# Fitting an antibody to the B12-binding domain of DSY3155

The surface covered by this antibody Fv lay on the B12-binding domain of DSY3155, a corrinoid protein from Desulfitobacterium hafniense. It included a helix beginning with three threonines, the loops on either side, and part of a second helix.

Target: KGKIVLGTVEGDIHDIGKNITGAMFTAAGYKVIDLGTDIKAEGFVAKAQEVGADIIGASALLTTTMIKQKELIEYLKEKNLRDSYKVLVGGGPTSQVWADEIGADGWAETADDAVELANKILGK

Starting antibody: VH: EVQLVQSGAEVKKPGSSVKVSCKASGGTFSLSIFSWVRQAPGQGLEWMGVIILTKGKANYAQKFQGRVTITADESTSTAYMELSSLRSEDTAVYYCARLSYELGEENQWYWGQGTLVTVSS VL: NFMLTQPHSVSESPGKTVTISCTRSSGNSNLAQIQWYQQRPGSAPTTVIYEANKRPSGVPDRFSGSIDSSSNSASLTISGLKTEDEADYYCQSEDDEEGHYVFGGGTKLTVL

Structure prediction before any mutation:
Amino acid sequence: KGKIVLGTVEGDIHDIGKNITGAMFTAAGYKVIDLGTDIKAEGFVAKAQEVGADIIGASALLTTTMIKQKELIEYLKEKNLRDSYKVLVGGGPTSQVWADEIGADGWAETADDAVELANKILGK
Amino acid sequence: EVQLVQSGAEVKKPGSSVKVSCKASGGTFSLSIFSWVRQAPGQGLEWMGVIILTKGKANYAQKFQGRVTITADESTSTAYMELSSLRSEDTAVYYCARLSYELGEENQWYWGQGTLVTVSS
Amino acid sequence: NFMLTQPHSVSESPGKTVTISCTRSSGNSNLAQIQWYQQRPGSAPTTVIYEANKRPSGVPDRFSGSIDSSSNSASLTISGLKTEDEADYYCQSEDDEEGHYVFGGGTKLTVL
């Protein structure tokens, strides 16, 4: 159904919401590659390239780590890879306004929203 | 180029309210987080609350819950902190601080110059 | 919620090195986002370290930061001390709850 690389951004160790989201993606038929927490932009992208991911999912649970979601998107642009992956963002301090401003492909408030969004983005 | 300019010093009577402004320049205002921190004479920094502009959400330290209101006006690029039911213990310098989410401008807090609020009978 | 504990004061001679600690009272949550502020007498705070070990533009490289997860602490180190480094220093972190911040009690650095 698709491959999703999922992780919590650099400097952030919160994983409960990410793990629930990963389980929901798996139940929906996605192959989830869970990177864990404290993942640098380079780590998200390297794994996405290695496995041929369709979606990169980045979680940030602190106001001081949200910037790492923007850093991920800018890293993809710098490497001319932005069009190769759909980027979904989530986590407590994030919002649709934030996702739009950083140029993410979507924002998910809940694990259910994340699955619906992935289905929509990949045309499933 | 991130700059924060706060409103001038105020002298207030007990029981009144004060509203301190913090005009921001540089960066993208709507992506900012504004924190308010005060410092009583001879004391350390005390966090009061924050507004997260991308969510339109304010959070307050428990000590100030019910007395503090933090707002922002995007049209004037200004954040505000209002503290009500003032007491002499509220005499302090009040600082705004801004977290900028701009890559290349660093993920750090920028501080305003401070606003002295004196509460006296 | 947690507390950040700093020594009340430290002193050292010009040219020497000082380290100011910032110890989190509970948990082993993320010290990677800790900030350090310098406040000279009569002035607003300014950031000297962000993200535990990064320096803002214009901050001398003699200022450095580190973390020690095993002791649940962060440190600000100032080498080559100068008299203008005499100031109060505060650490600050974000609580486990998003958008809630905790400051250390502050450390007065005296350069003798």

None of these binders was made or tested, and all structures and binding outcomes were computed. HC and LC mark the antibody's heavy and light chains, and residues without a prefix belong to the target. Numbering is sequential along each chain and follows no antibody scheme. Each trial modified the running best, initially the starting antibody.

## The threonines and their flanking surfaces

Trial 1 made LC E94Y in CDR-L3, where the glutamate rested against L62 and T63 and hydrogen-bonded to the backbones and side chains of T63 and T64. With tyrosine in place, the modelled binder appeared to underperform the running best. The ring kept the packing but lost those bonds. A helix's first turn exposes backbone NH groups, which a carboxylate probably satisfied better.

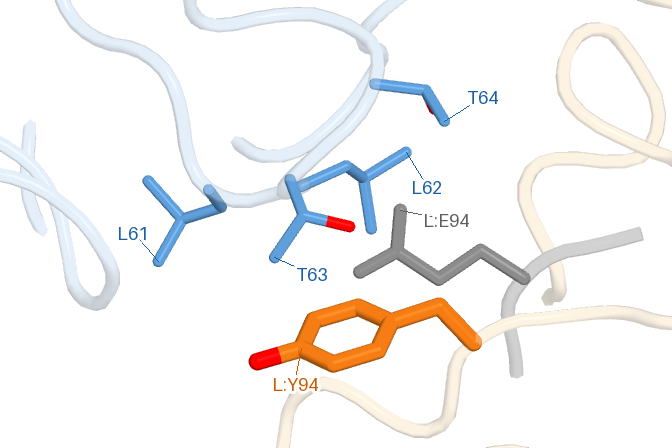
LC E94Y near L62, T63 and T64, with the old side chain gray, the new one orange and target residues blue. In every panel, a dashed line is a polar contact in that particular model; the text counts only contacts that most of the models share.

Trial 2 combined HC L31H/E102Q with LC E98V. The original residues respectively touched E101, grazed K70, and lay against G92 and P93. The predicted interface was worse than that of the running best. Histidine hydrogen-bonded to E101, glutamine grazed I67, and valine kept the loop contacts. Elsewhere, hydrogen bonds to K70 and the T64 backbone disappeared, a possible cost that could not be assigned to one change.

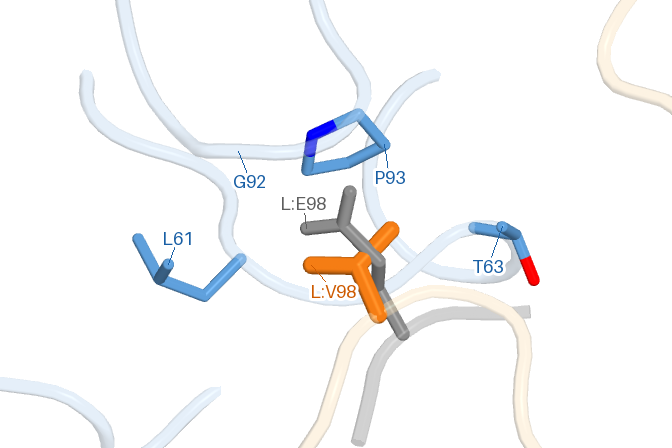
LC E98V beside T63, G92 and P93.

Trial 3, LC Q33T, shortened a CDR-L1 residue that leaned on T64 and T65. Its computed effect on binding was about neutral, and it was not kept. Threonine touched T64 but no longer reached T65, suggesting that the latter contact contributed little.

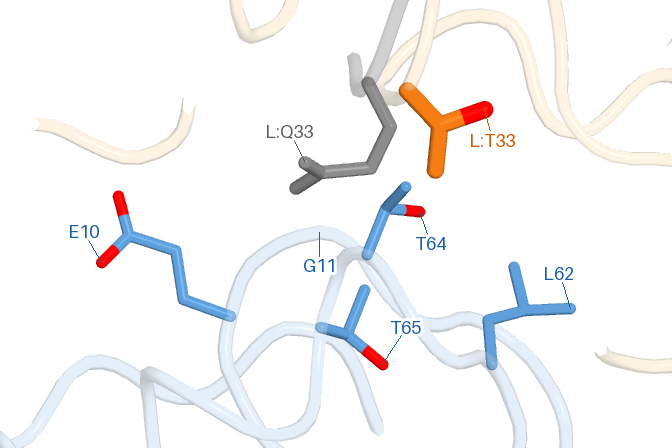
LC Q33T with G11, L62, T64 and T65.

Trial 4 introduced HC E102Y at a CDR-H3 position that only brushed K70. Predicted binding stayed put, as did the running best. Tyrosine reached E101 while its neighbors lost contacts with K70, so gains and losses may have cancelled.

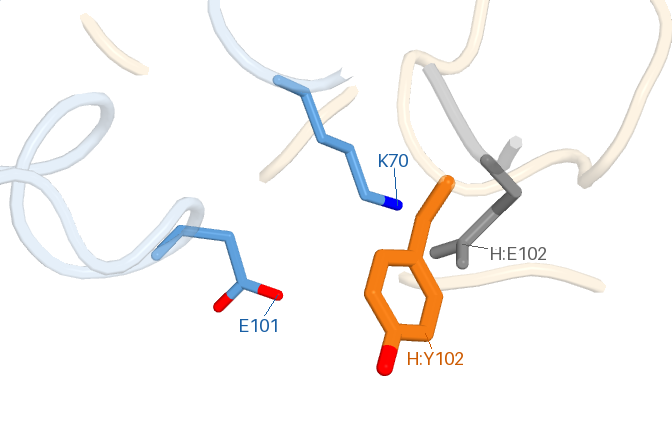
HC E102Y with K70 and E101.

Trial 5, HC L31K, replaced the CDR-H1 leucine lying against E101. Binding after the change was predicted to be reduced. Lysine kept the contact and added a salt bridge to E101, so the contacts did not explain the result. Perhaps the ion pair failed to repay the cost of stripping water from its charges.

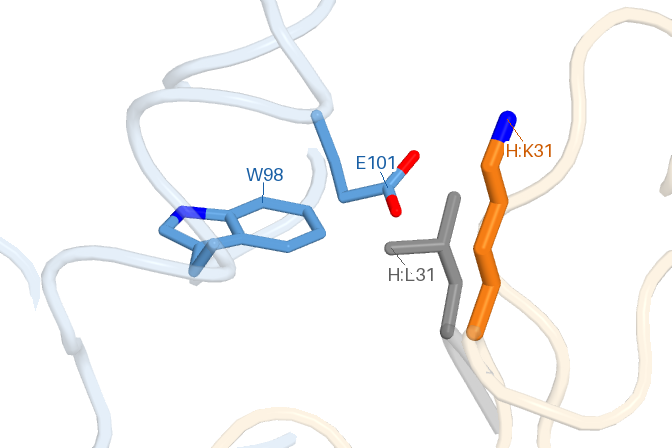
HC L31K near W98 and E101.

## The threonine helix and the G11 loop

Trial 6 joined HC L99Y/N107I to LC Y101N. HC L99 had skimmed T63 and T64, HC N107 had bonded to the T64 backbone and touched I67, and LC Y101 had bonded to T63. With these changes, the modelled binder appeared to match the running best, which stayed. The new tyrosine took over the T64 backbone bond, possibly compensating for losses, while isoleucine touched I67 and LC N101 made no lasting contact.

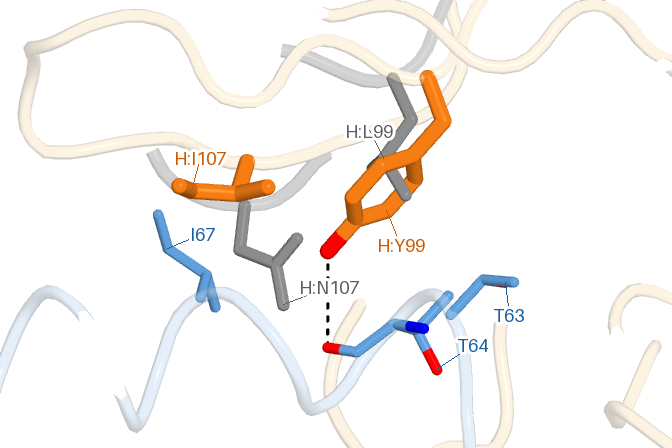
HC L99Y/N107I beside T63, T64 and I67.

Trial 7 made LC N30D, where asparagine touched G11 and hydrogen-bonded to its backbone. The computed interface was about equal to that of the running best, and the change was dropped. Aspartate bonded to the backbones of D12 and I13, but repulsion from D12 may have offset the benefit.

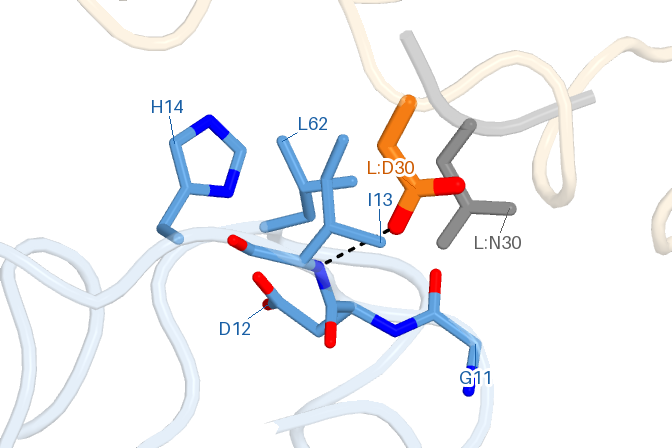
LC N30D with G11, D12, I13 and H14.

Trial 8 combined HC L103Q with LC Q33S/E94Q. The leucine had lain across I67, K70, E71 and E74, LC Q33 had touched T64 and T65, and LC E94 had bonded to T63 and T64. The predicted effect on binding was strongly detrimental. HC Q103 and LC S33 hardly reached the target, and LC Q94 bonded only to T63. Lost packing and lost hydrogen bonds could both have contributed.

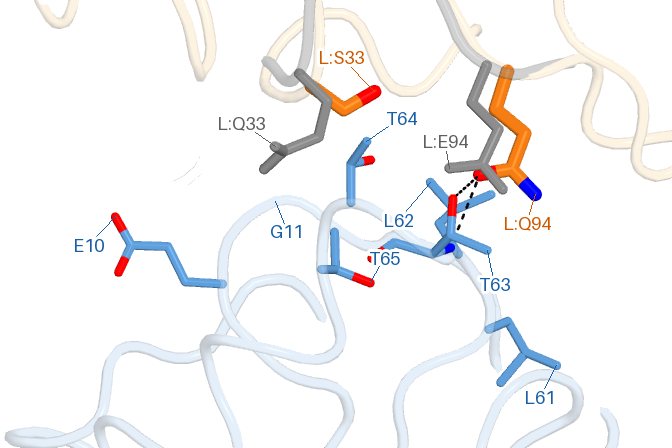
LC Q33S/E94Q near L62, T63, T64 and T65.

## Around T63, W98 and D38

Trial 9, HC I33V, trimmed a carbon from a CDR-H1 side chain resting on T63. Predicted binding went up, and this became the running best. Valine still touched T63, and HC Y101 now packed there too. The smaller residue may have let its neighbor settle closer.

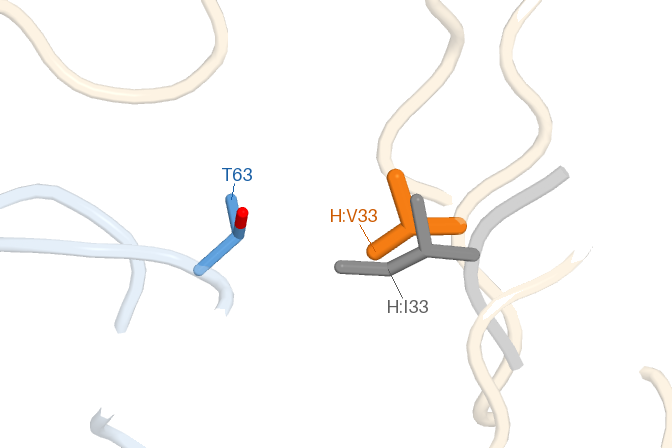
HC I33V next to T63.

Trial 10 brought together HC Y101L and LC A32K/G99P. The tyrosine had contacted T63, M66, I67 and W98, with hydrogen bonds to T63 and K70. LC A32 had grazed G11, and LC G99 had grazed T63. Binding was predicted to improve, and all three changes were carried forward. Leucine retained M66 and W98, lysine lay against G11 and formed a salt bridge with D38, and proline had no consistent contact. The new ion pair, a better hydrophobic fit or a stiffer CDR-L3 might each have helped, but none was tried alone.

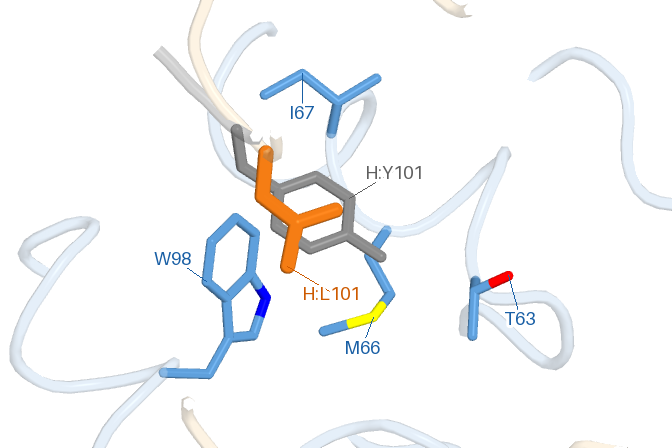
HC Y101L among T63, M66, I67 and W98.

## CDR-H3 and the helix face from I67 to E74

Trial 11 made HC Q108H at a position with no regular target contact. With histidine in place, the modelled binder appeared level with the running best, so glutamine stayed. Histidine did not engage the target either, which probably explained the indifference.

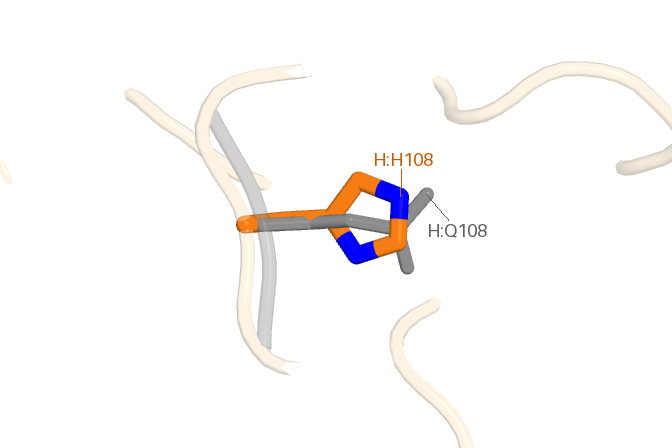
HC Q108H, with no target residue near enough to draw.

Trial 12 combined HC T54I/L103I with LC Y101F. HC T54 had touched W98 and bonded through its backbone to S95, HC L103 had spanned I67 to E74, and LC Y101 had bonded to T63. The predicted interface was far worse than that of the running best. HC I54 gained V97 but lost the S95 bond, HC I103 lost E74, and phenylalanine lacked the hydroxyl for T63. Any of these losses might have mattered.

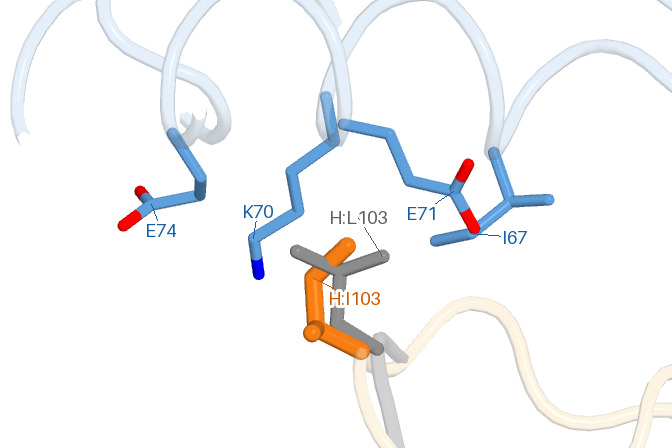
HC L103I against I67, K70, E71 and E74.

Trial 13, HC G104S, replaced a glycine that made no lasting contact. The computed effect on binding was slightly favorable, and serine joined the running best. It made no stable contact either, leaving the gain unexplained, although it may have restrained the loop.

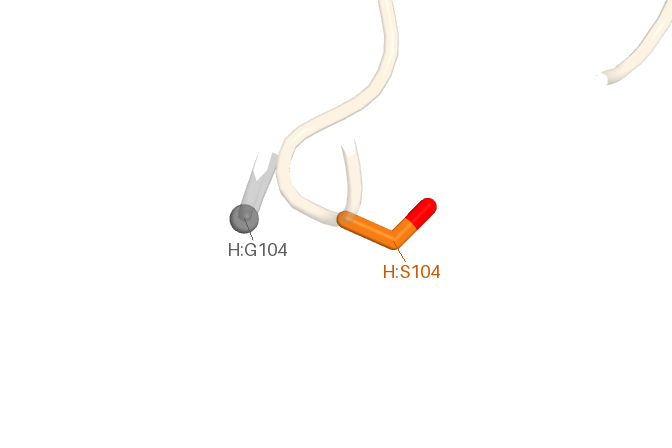
HC G104S, with no target residue within drawing distance.

Trial 14 made HC L103D, replacing the leucine spread over I67, K70, E71 and E74. Predicted binding probably went down. Aspartate merely brushed I67. A short, charged side chain would plausibly cover this face poorly, especially near two glutamates.

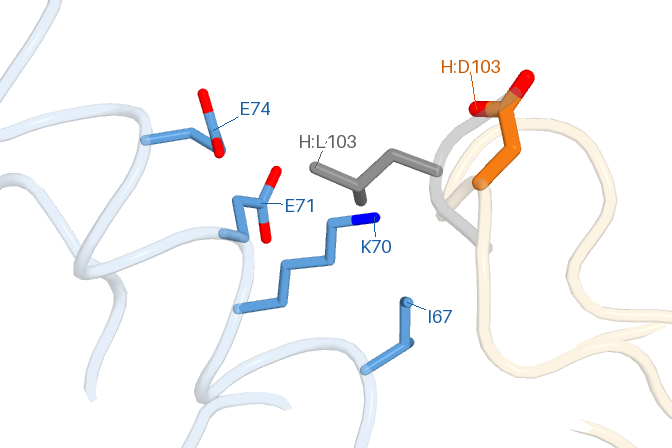
HC L103D with I67, K70, E71 and E74.

## From I13 to the start of the helix

Trial 15 paired HC V33T with LC N28S/Q33E. The valine had rested on T63, LC N28 had skimmed I13, and LC Q33 by now touched L62 and T65 and bonded to T64. Binding after these changes was predicted to be reduced. Threonine only grazed T63, serine still skimmed I13, and glutamate kept only L62. A looser fit around the target's threonines was a plausible cause.

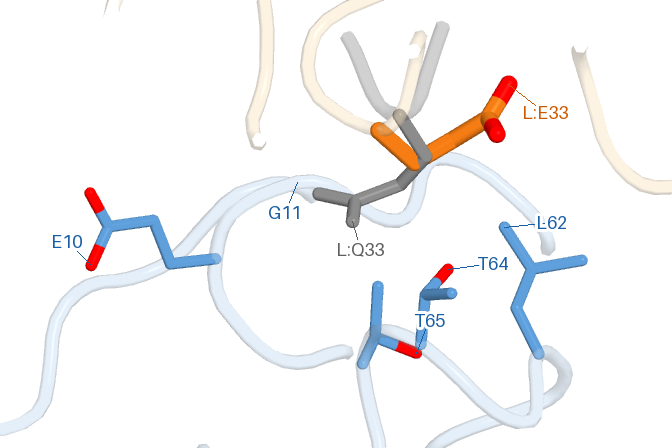
LC Q33E near E10, L62, T64 and T65.

Trial 16 introduced LC N28I/E94L/D95L. LC N28 and LC D95 had lightly touched I13 and L62 respectively, while LC E94 bonded to the backbone and side chain of T63. With these changes, the modelled binder fell far short of the running best. Isoleucine settled against I13, LC L95 remained peripheral, and LC L94 touched L62 and T64 without hydrogen bonds. Losing the glutamate was the likeliest cause given trial 1, though it was not isolated here.

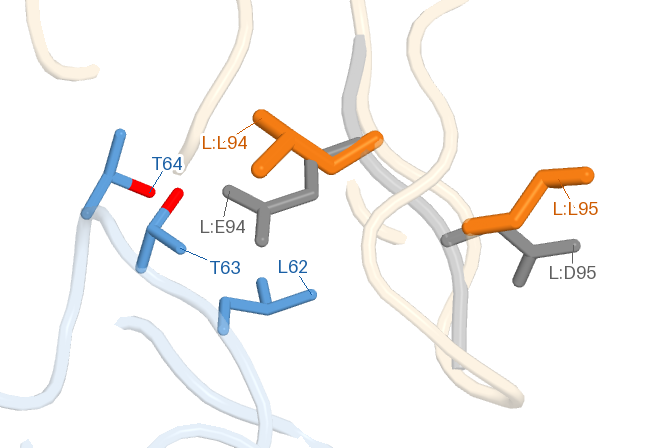
LC E94L/D95L beside L62, T63 and T64.

Trial 17, LC Q33L, replaced the glutamine that contacted L62 and T65 and bonded to T64. The computed interface was about as good as that of the running best, which was retained. Leucine touched G11 and T65, and LC E94 regained its T64 backbone bond, perhaps making up for the one lost.

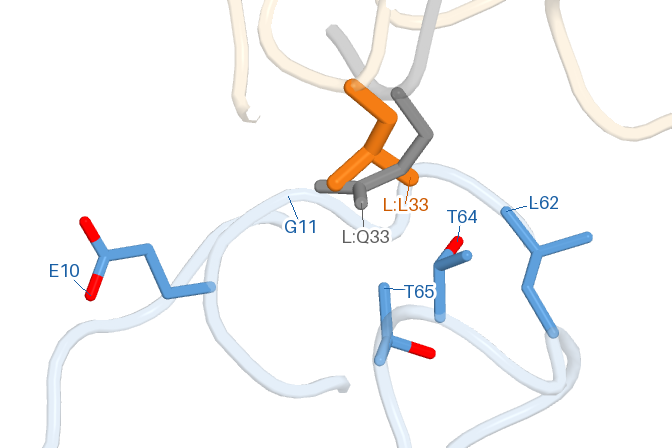
LC Q33L with G11, L62, T64 and T65.

Trial 18 made HC L99T, where leucine now sat against T63 and T64. The predicted effect on binding was detrimental. Threonine held neither contact, probably because it was too short to fill the space.

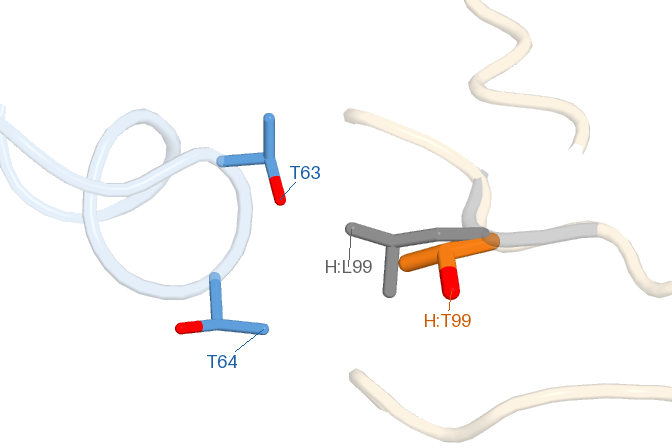
HC L99T near T63 and T64.

Trial 19 applied LC N28S alone, at the asparagine that skimmed I13. Predicted binding stayed put, and the change was not kept. Serine made no persistent contact, and its neutrality suggested that the loss in trial 15 came from one or both of the other changes.

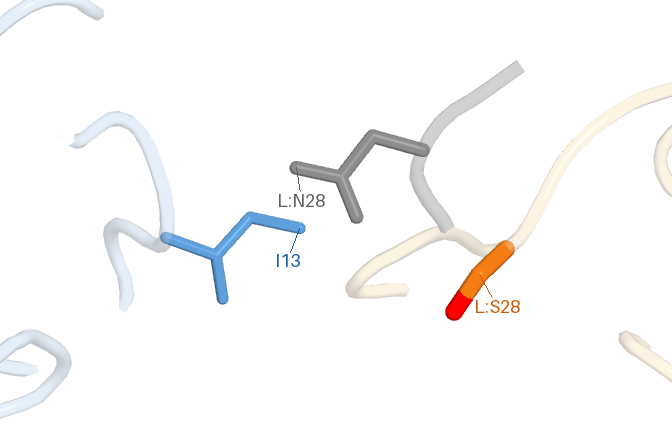
LC N28S near I13.

## The whole interface

The overall best was the design from trial 13, carrying HC I33V/Y101L/G104S and LC A32K/G99P. It was predicted to bind far better than the start, and its interface was modelled with confidence. In that model, LC P99 also touched T63.

Final antibody: VH: EVQLVQSGAEVKKPGSSVKVSCKASGGTFSLSVFSWVRQAPGQGLEWMGVIILTKGKANYAQKFQGRVTITADESTSTAYMELSSLRSEDTAVYYCARLSLELSEENQWYWGQGTLVTVSS VL: NFMLTQPHSVSESPGKTVTISCTRSSGNSNLKQIQWYQQRPGSAPTTVIYEANKRPSGVPDRFSGSIDSSSNSASLTISGLKTEDEADYYCQSEDDEEPHYVFGGGTKLTVL

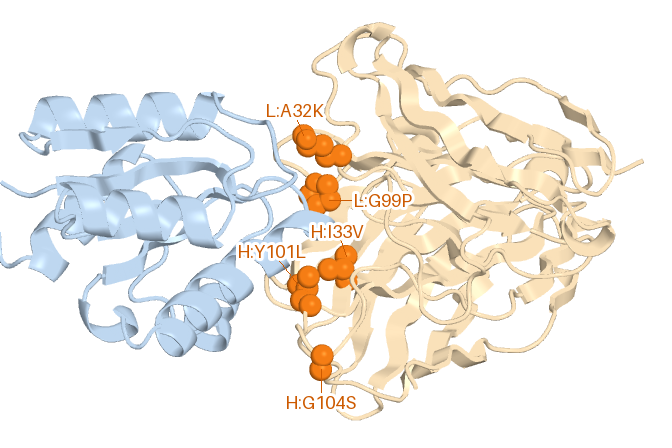
The final complex, with the target pale blue, the binder pale orange and side chains that differ from the start as orange spheres.

The predictions favored a binder centered on T63 and T64. Glutamate at LC 94 supplied hydrogen bonds to the start of the helix, and every design replacing it fared worse. Around it, they favored well-sized hydrophobic residues: valine over isoleucine at HC 33, and leucine over threonine at HC 99. LC Y101 and HC N107 added hydrogen bonds, though both could be replaced when HC 99 became tyrosine.

Farther out, the preferred design laid HC L103 across the face from I67 to E74, with HC T54 and HC K55 bonding to S95 and G92. Leucine at HC 101 against M66 and W98, lysine at LC 32 beside D38, and proline at LC 99 were favored as a set, and serine at HC 104 helped slightly.

The models argued against removing the LC 94 carboxylate, putting lysine at HC 31 and, less certainly, making HC 103 polar. They favored keeping the helix's first turn hydrogen-bonded and fitting nonpolar side chains closely around it.